Designing a minibinder against shikimate kinase

This site on shikimate kinase from Eubacteriales posed a familiar chemical problem: its hydrophobic side chains lay among acids, bases and exposed backbone. A binder covering such a surface has to replace the hydrogen bonds that the polar groups would otherwise make with water. Every structure and outcome here came from a model's prediction, not from an experiment.

Target sequence: MKNIVFIGMPAAGKSTIGVILAKTLGFEFIDTDLIIQKQTGKLLQEIIDKDGLDRFCICEERAVMSVEQTENAVIATGGSAVYSRDAMLFLKKSSVIYYLSLPTDELLKRLGNIKTRGIAMRPGESVDEVFAHRKALYEEYADVTVDCFGKTTEQIVAEIMDYHKIIGAKEVRNA

Starting minibinder, 64 residues: MTDEEEIEALAAEGERILRERGYSEEEIEELLILFHKMAADRVSLSPRRVFRKFMRIVERFWPL

Each mutant was made from the best design so far, called the template, and compared with it.

The first mutant had methionine in place of Leu45 and alanine in place of Arg48, and the predicted effect on binding was positive. The starting design could not be placed reliably on the target, but this one could. Met45, in a binder loop, rested against target Thr145, while Ala48, in the third helix, made no lasting contact. Neither edit could be credited alone, and both went into the template.

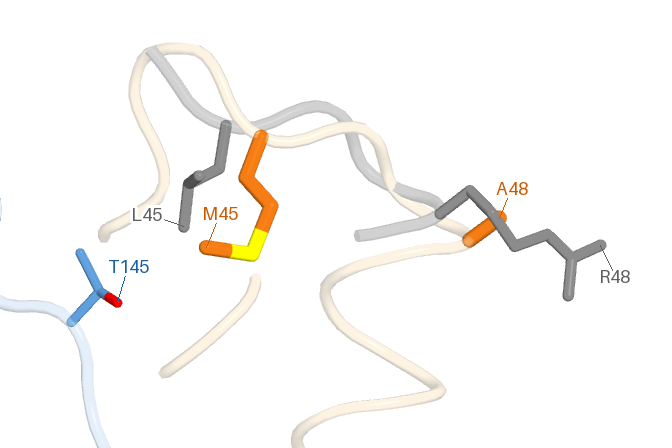
Methionine in place of Leu45 and alanine in place of Arg48, with old side chains gray, new ones orange and target Thr145 blue. Here and below, any dashes link polar atoms that lie close in one sampled model; a bond that most other predictions lack is treated as absent in the text.

Asparagine in place of Asp41, compared with the template, produced far tighter predicted binding. The aspartate, in the binder's second helix, had hydrogen-bonded to target Tyr163 but sat close to the negative charge of Glu159. Asparagine kept the Tyr163 bond, added bonds to Lys151, Glu159 and the Asp147 backbone, and packed against Val146. An amide is neutral and can both donate and accept hydrogen bonds, so it probably turned a repulsion into an attraction. Some contacts elsewhere were lost, but binder Glu27 and Glu30 gained salt bridges to target Lys170 and Arg173. This mutant became the template.

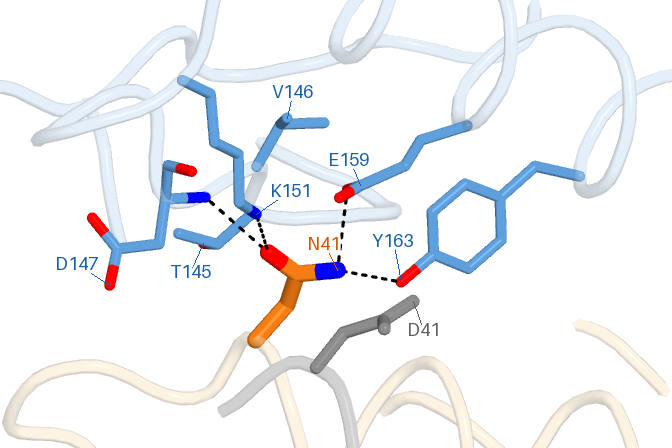
Asparagine in place of Asp41, with target Val146, Asp147, Lys151, Glu159 and Tyr163.

Modelled next was threonine in place of Val43, and it appeared to leave binding unaffected. Both side chains lay against target Asp147 from the binder's loop, probably because they share a branched shape. Binder Ser44 lost its hydrogen bond to target Glu139, while Met45 settled more closely on target Thr145. Valine stayed.

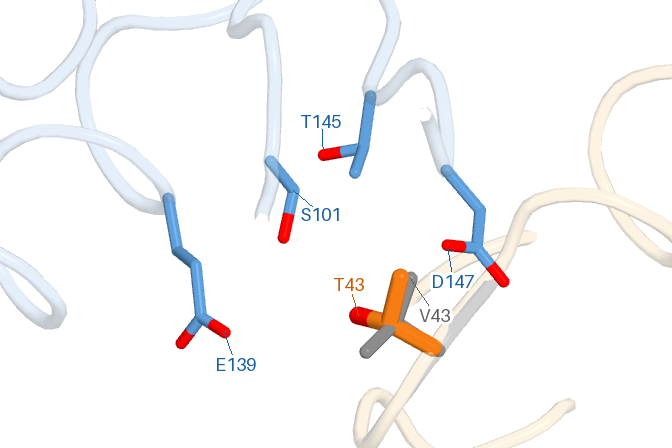
Threonine in place of Val43, with target Ser101, Glu139, Thr145 and Asp147.

The predicted effect of serine in place of Thr2, together with aspartate in place of Asn41, was strongly negative. Position 2 had no stable contact either way. Asp41 again faced the like charge of target Glu159 and kept only Tyr163 as a side-chain hydrogen-bond partner. Since that exchange had already been tested alone, it was the likely cause.

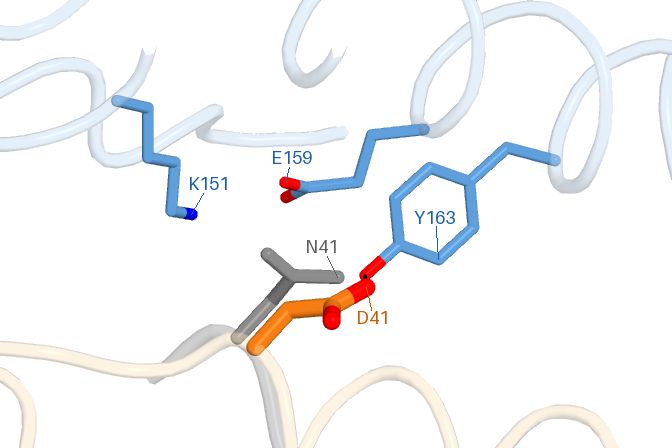
Aspartate in place of Asn41, with the old binder laid onto the new pose beside target Lys151, Glu159 and Tyr163.

Leucine in place of Glu30 and aspartate in place of Asn41 produced looser computed binding than the template. In the second helix, Glu30 had lain against target Ile166 and paired with Arg173, whereas leucine only brushed Ile166 and Ala169. Asp41 was still near target Glu159, but this time it formed a salt bridge with Lys151, which may have softened the penalty. Neither edit was kept.

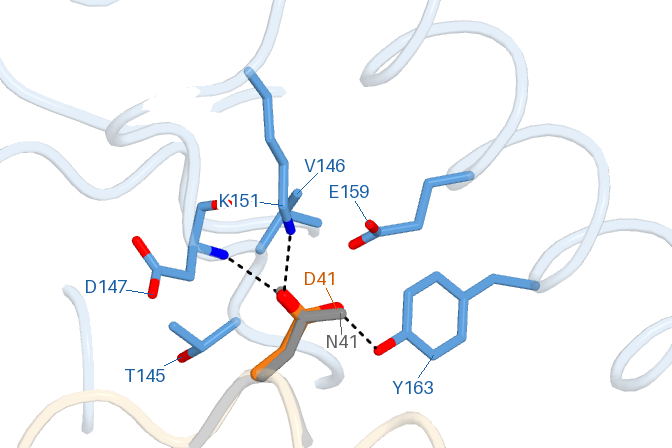
Aspartate in place of Asn41, with target Val146, Asp147, Lys151, Glu159 and Tyr163.

When valine in place of Ile57 was modelled, binding appeared unchanged. This third-helix position packed against target Asp143 and Ile167 with either side chain, suggesting that the extra carbon of isoleucine was dispensable. The template kept Ile57.

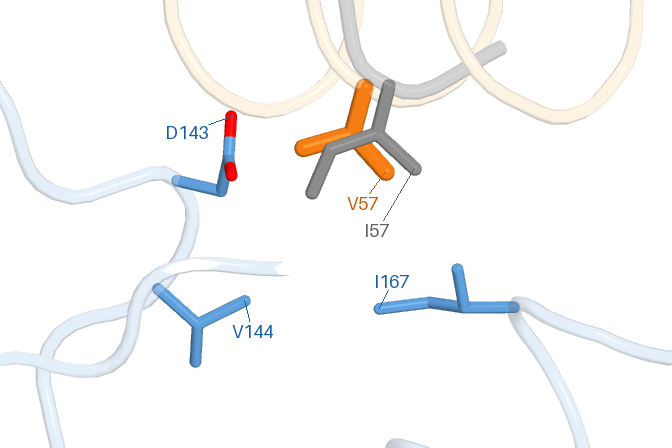
Valine in place of Ile57, with target Asp143, Val144 and Ile167.

The effect of isoleucine in place of Met45 on predicted binding was neutral. In the template, the loop methionine only grazed target Thr145. Isoleucine sat against both Thr145 and Glu139, but binder Glu30 lost its packing on target Ile166. The closer local fit brought no net benefit, and methionine stayed.

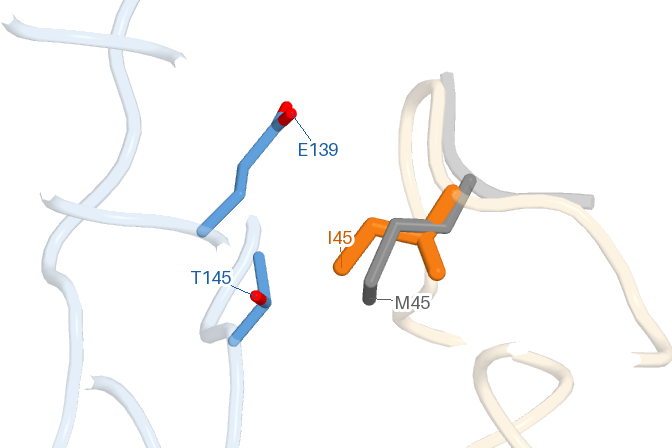
Isoleucine in place of Met45, with target Glu139 and Thr145.

Tryptophan in place of Phe61 gave modelled binding equivalent to the template's. From the third helix, phenylalanine had covered target Lys2, Val96 and Ile167, and the larger ring kept these while reaching Ser95. Neighbouring binder Arg60 shifted toward target Lys93. The patch apparently had room for either aromatic, and Phe61 was retained.

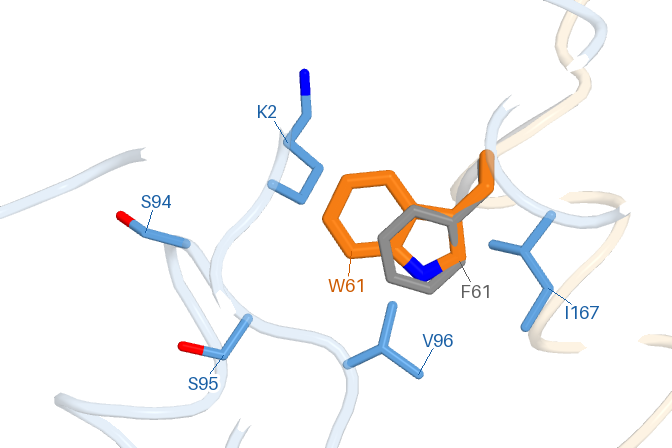
Tryptophan in place of Phe61, with target Lys2, Ser95, Val96 and Ile167.

Another mutant carried aspartate in place of Trp62, which in the model appeared to impair binding severely. The tryptophan, in the binder's tail, had lain on target Ala169 and Lys170 and hydrogen-bonded to the backbone of Ile166 and Ile167. Aspartate paired with Arg173 instead, and binder Glu27 and Glu30 both lost their salt bridges. A small acid probably could not replace the ring's broad contact, and it may have competed for the arginine.

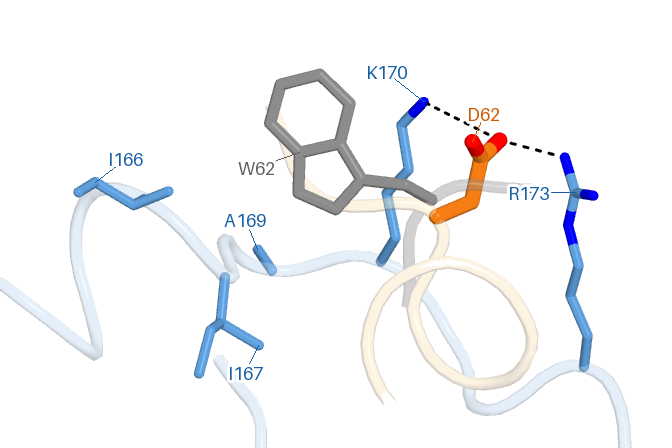
Aspartate in place of Trp62, with target Ile166, Ile167, Ala169, Lys170 and Arg173.

The computed effect of aspartate in place of Glu26 was neutral. Either acid at this second-helix position only skimmed target Arg173, so side-chain length seemed to matter little at the rim. The template was unchanged.

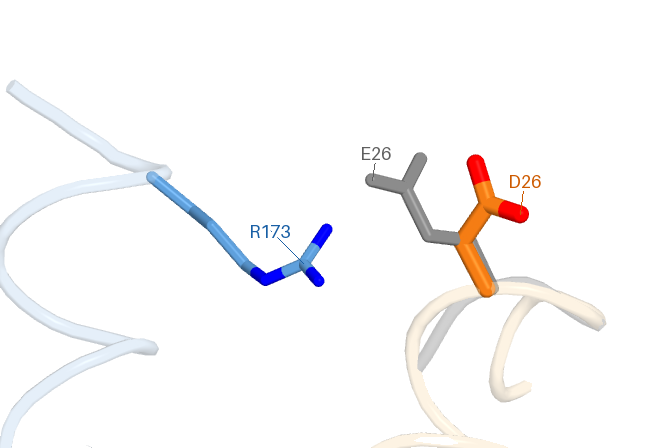
Aspartate in place of Glu26, with target Arg173.

Serine in place of Thr2 and threonine in place of Val43 produced predicted binding on a par with the template. Ser2 had no lasting partner, Thr43 rested on target Asp147, and binder Ser44 again lost its bond to target Glu139. Neither edit was adopted, but the result supported the view that Ser2 had been a bystander when paired with Asp41.

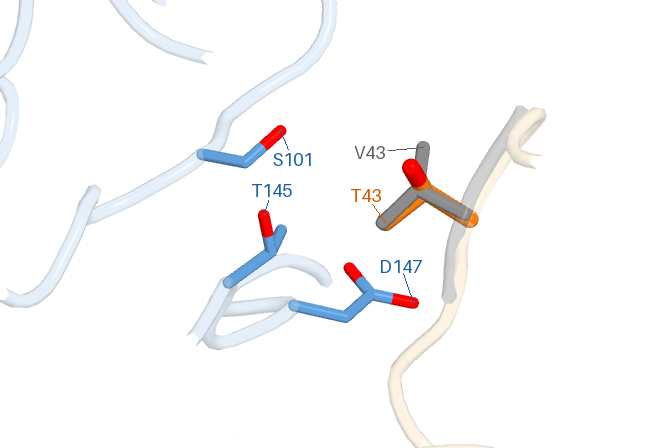
Threonine in place of Val43, with target Ser101, Thr145 and Asp147.

Aspartate in place of Asn41 was then modelled with lysine in place of Leu64, and the pair appeared to weaken binding greatly. The terminal leucine had hardly reached target Lys170, and lysine found no stable contact. Asp41 once more sat by target Glu159 with most of the amide's hydrogen bonds gone, and the salt bridges from binder Glu27 and Glu30 disappeared. The earlier mutants pointed to Asp41, although a contribution from Lys64 could not be excluded.

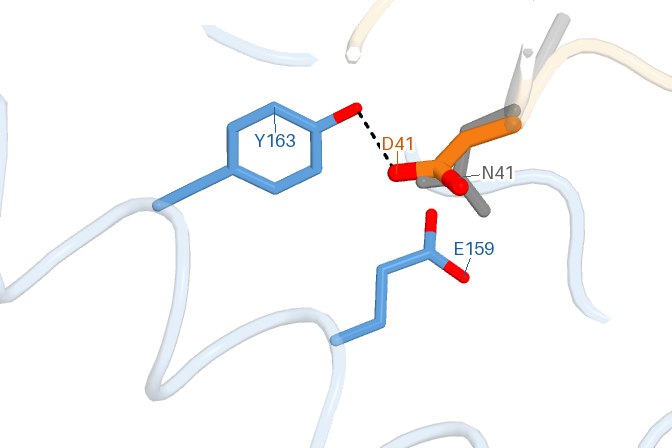
Aspartate in place of Asn41, with the old binder laid onto the new pose beside target Glu159 and Tyr163.

The predicted effect of phenylalanine in place of Leu34 and lysine in place of Phe61 was strongly negative. Leu34, in the second helix, had nestled against target Tyr163, Ile166 and Ile167, and Phe61 had approached Ile167 from the third helix. The mutant had no reliable placement, so there were no new contacts to inspect. Crowding at position 34 and a charge on a hydrophobic patch at position 61 were both plausible causes.

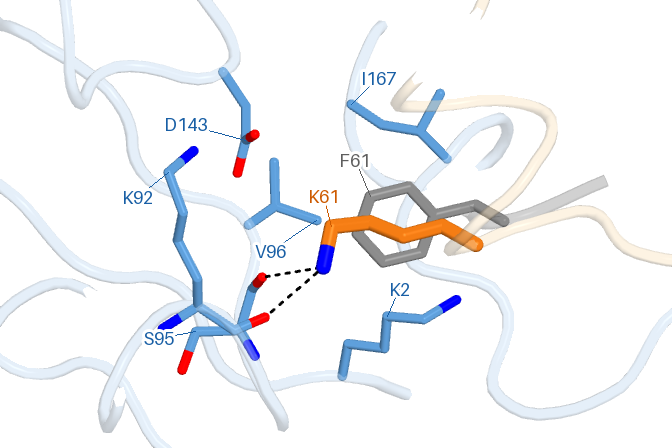
Lysine in place of Phe61, with target Lys2, Val96, Asp143 and Ile167.

Valine in place of both Glu30 and Lys37 produced far looser computed binding than the template. Lys37, in the second helix, had paired with target Asp162 and lain across Tyr163 and Ile166, while Glu30 had paired with Arg173. No dependable pose emerged. Valine cannot form either salt bridge and is also a poor helix former, so lost contacts, a less stable helix or both may have been responsible.

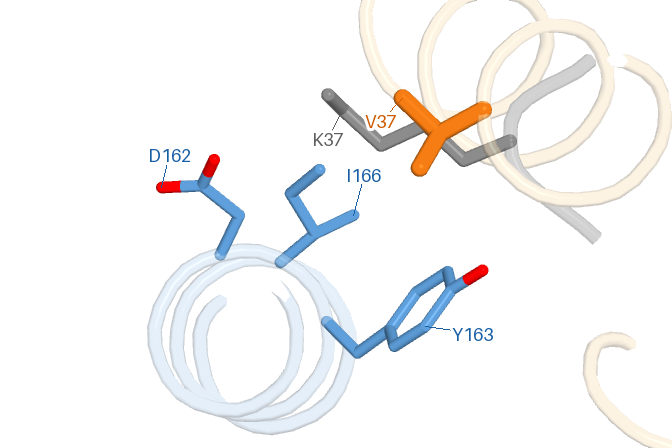
Valine in place of Lys37, with target Asp162, Tyr163 and Ile166.

Modelled together, phenylalanine in place of Leu34 and glutamate in place of Lys37 appeared to impair binding badly. The binder's position was again uncertain. Glutamate would put an acid where lysine had paired with target Asp162, and phenylalanine might crowd Tyr163 and the adjacent isoleucines. Neither edit was tested alone, so their shares remained unknown.

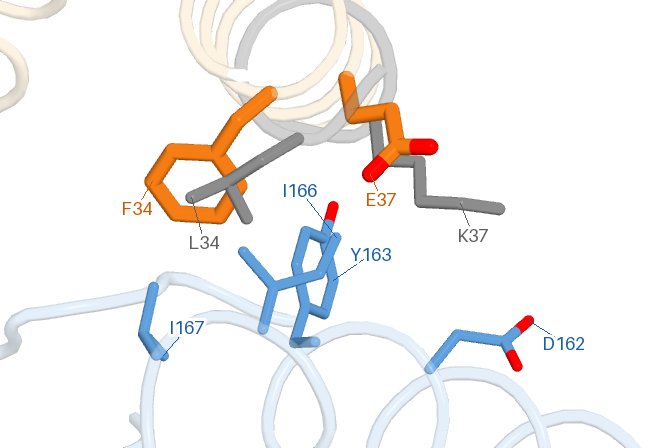
Phenylalanine in place of Leu34 and glutamate in place of Lys37, with target Asp162, Tyr163, Ile166 and Ile167.

The effect of glutamine in place of Glu27 and aspartate in place of Arg60 was predicted to be negative. In the second helix, glutamine gave up the salt bridge to target Lys170 and made only glancing contact. In the third, Arg60 had paired with target Asp143 and bonded to the backbone of Lys92 and Ser95, whereas the short aspartate held on to nothing. Either loss could have explained the decline.

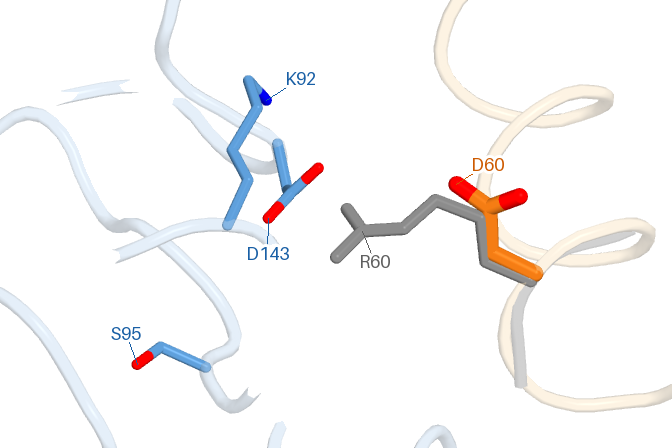
Aspartate in place of Arg60, with target Lys92, Ser95 and Asp143.

Glycine in place of Val43, compared with the template, gave looser modelled binding. The contact with target Asp147 vanished, as did the bond from binder Ser44 to target Glu139. Threonine had lost that same bond without penalty, so the missing side chain or a floppier loop was the likelier reason.

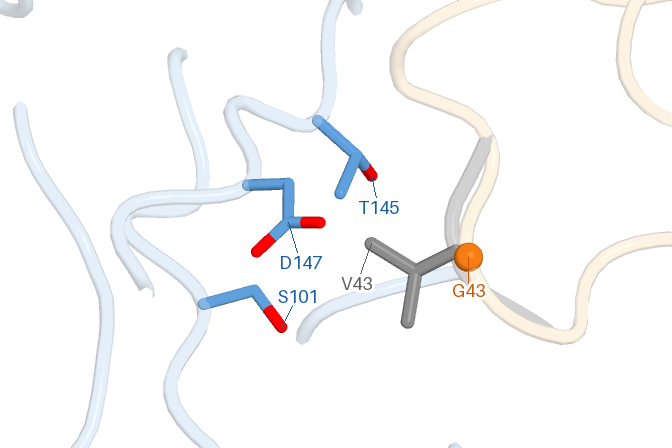
Glycine in place of Val43, with target Ser101, Thr145 and Asp147.

Leucine in place of Glu27 was modelled with asparagine in place of Arg49, and binding appeared to suffer. Leu27 touched target Ala175 instead of pairing with Lys170, and Asn49, in the third helix, lost the arginine's salt bridge to target Glu139. The pose shifted, and binder Lys37 came off target Tyr163 and Ile166. The two charge pairs may have helped hold the binder in register, though their roles were not separated.

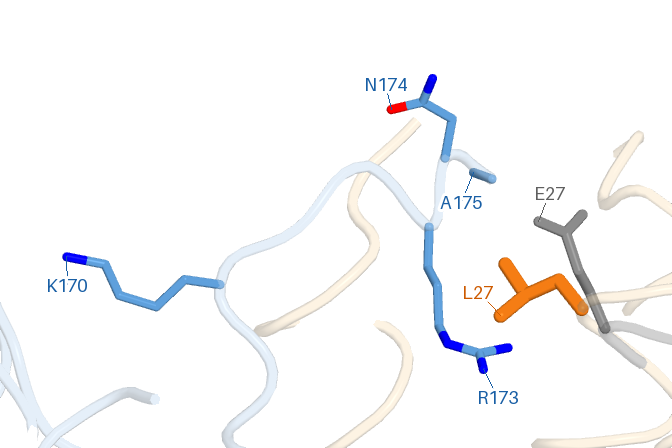
Leucine in place of Glu27, with target Lys170, Arg173, Asn174 and Ala175.

The best design overall was the second mutant, with asparagine in place of Asp41, methionine in place of Leu45 and alanine in place of Arg48. It was predicted to bind far better than the start, with a confidently modelled interface.

Final sequence: MTDEEEIEALAAEGERILRERGYSEEEIEELLILFHKMAANRVSMSPARVFRKFMRIVERFWPL

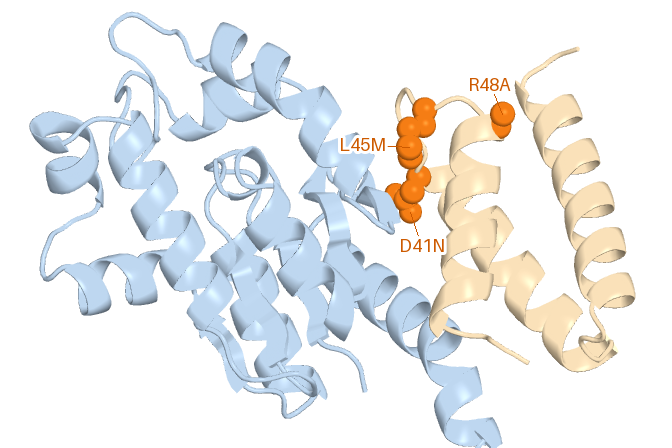
The whole final complex, with the target pale blue, the binder pale orange and the side chains that differ from the start as orange spheres.

The predictions most clearly favored a neutral amide at binder position 41, able to hydrogen-bond with target Lys151, Glu159, Tyr163 and the Asp147 backbone. They also favored hydrophobic cover around target Ile166 and Ile167, supplied by Leu34, isoleucine or valine at 57, phenylalanine or tryptophan at 61, and Trp62. In the loop, valine or threonine at 43 suited the contact with target Asp147.

Around that core, the favored design matched charges, pairing binder Glu27, Glu30, Lys37, Arg49 and Arg60 with target Lys170, Arg173, Asp162, Glu139 and Asp143, respectively. Those binder positions and Leu34 were changed only in double mutants, so their individual importance was less certain. The predictions argued against aspartate at 41 or 62, glycine at 43, and combinations that removed those salt bridges or put phenylalanine at 34.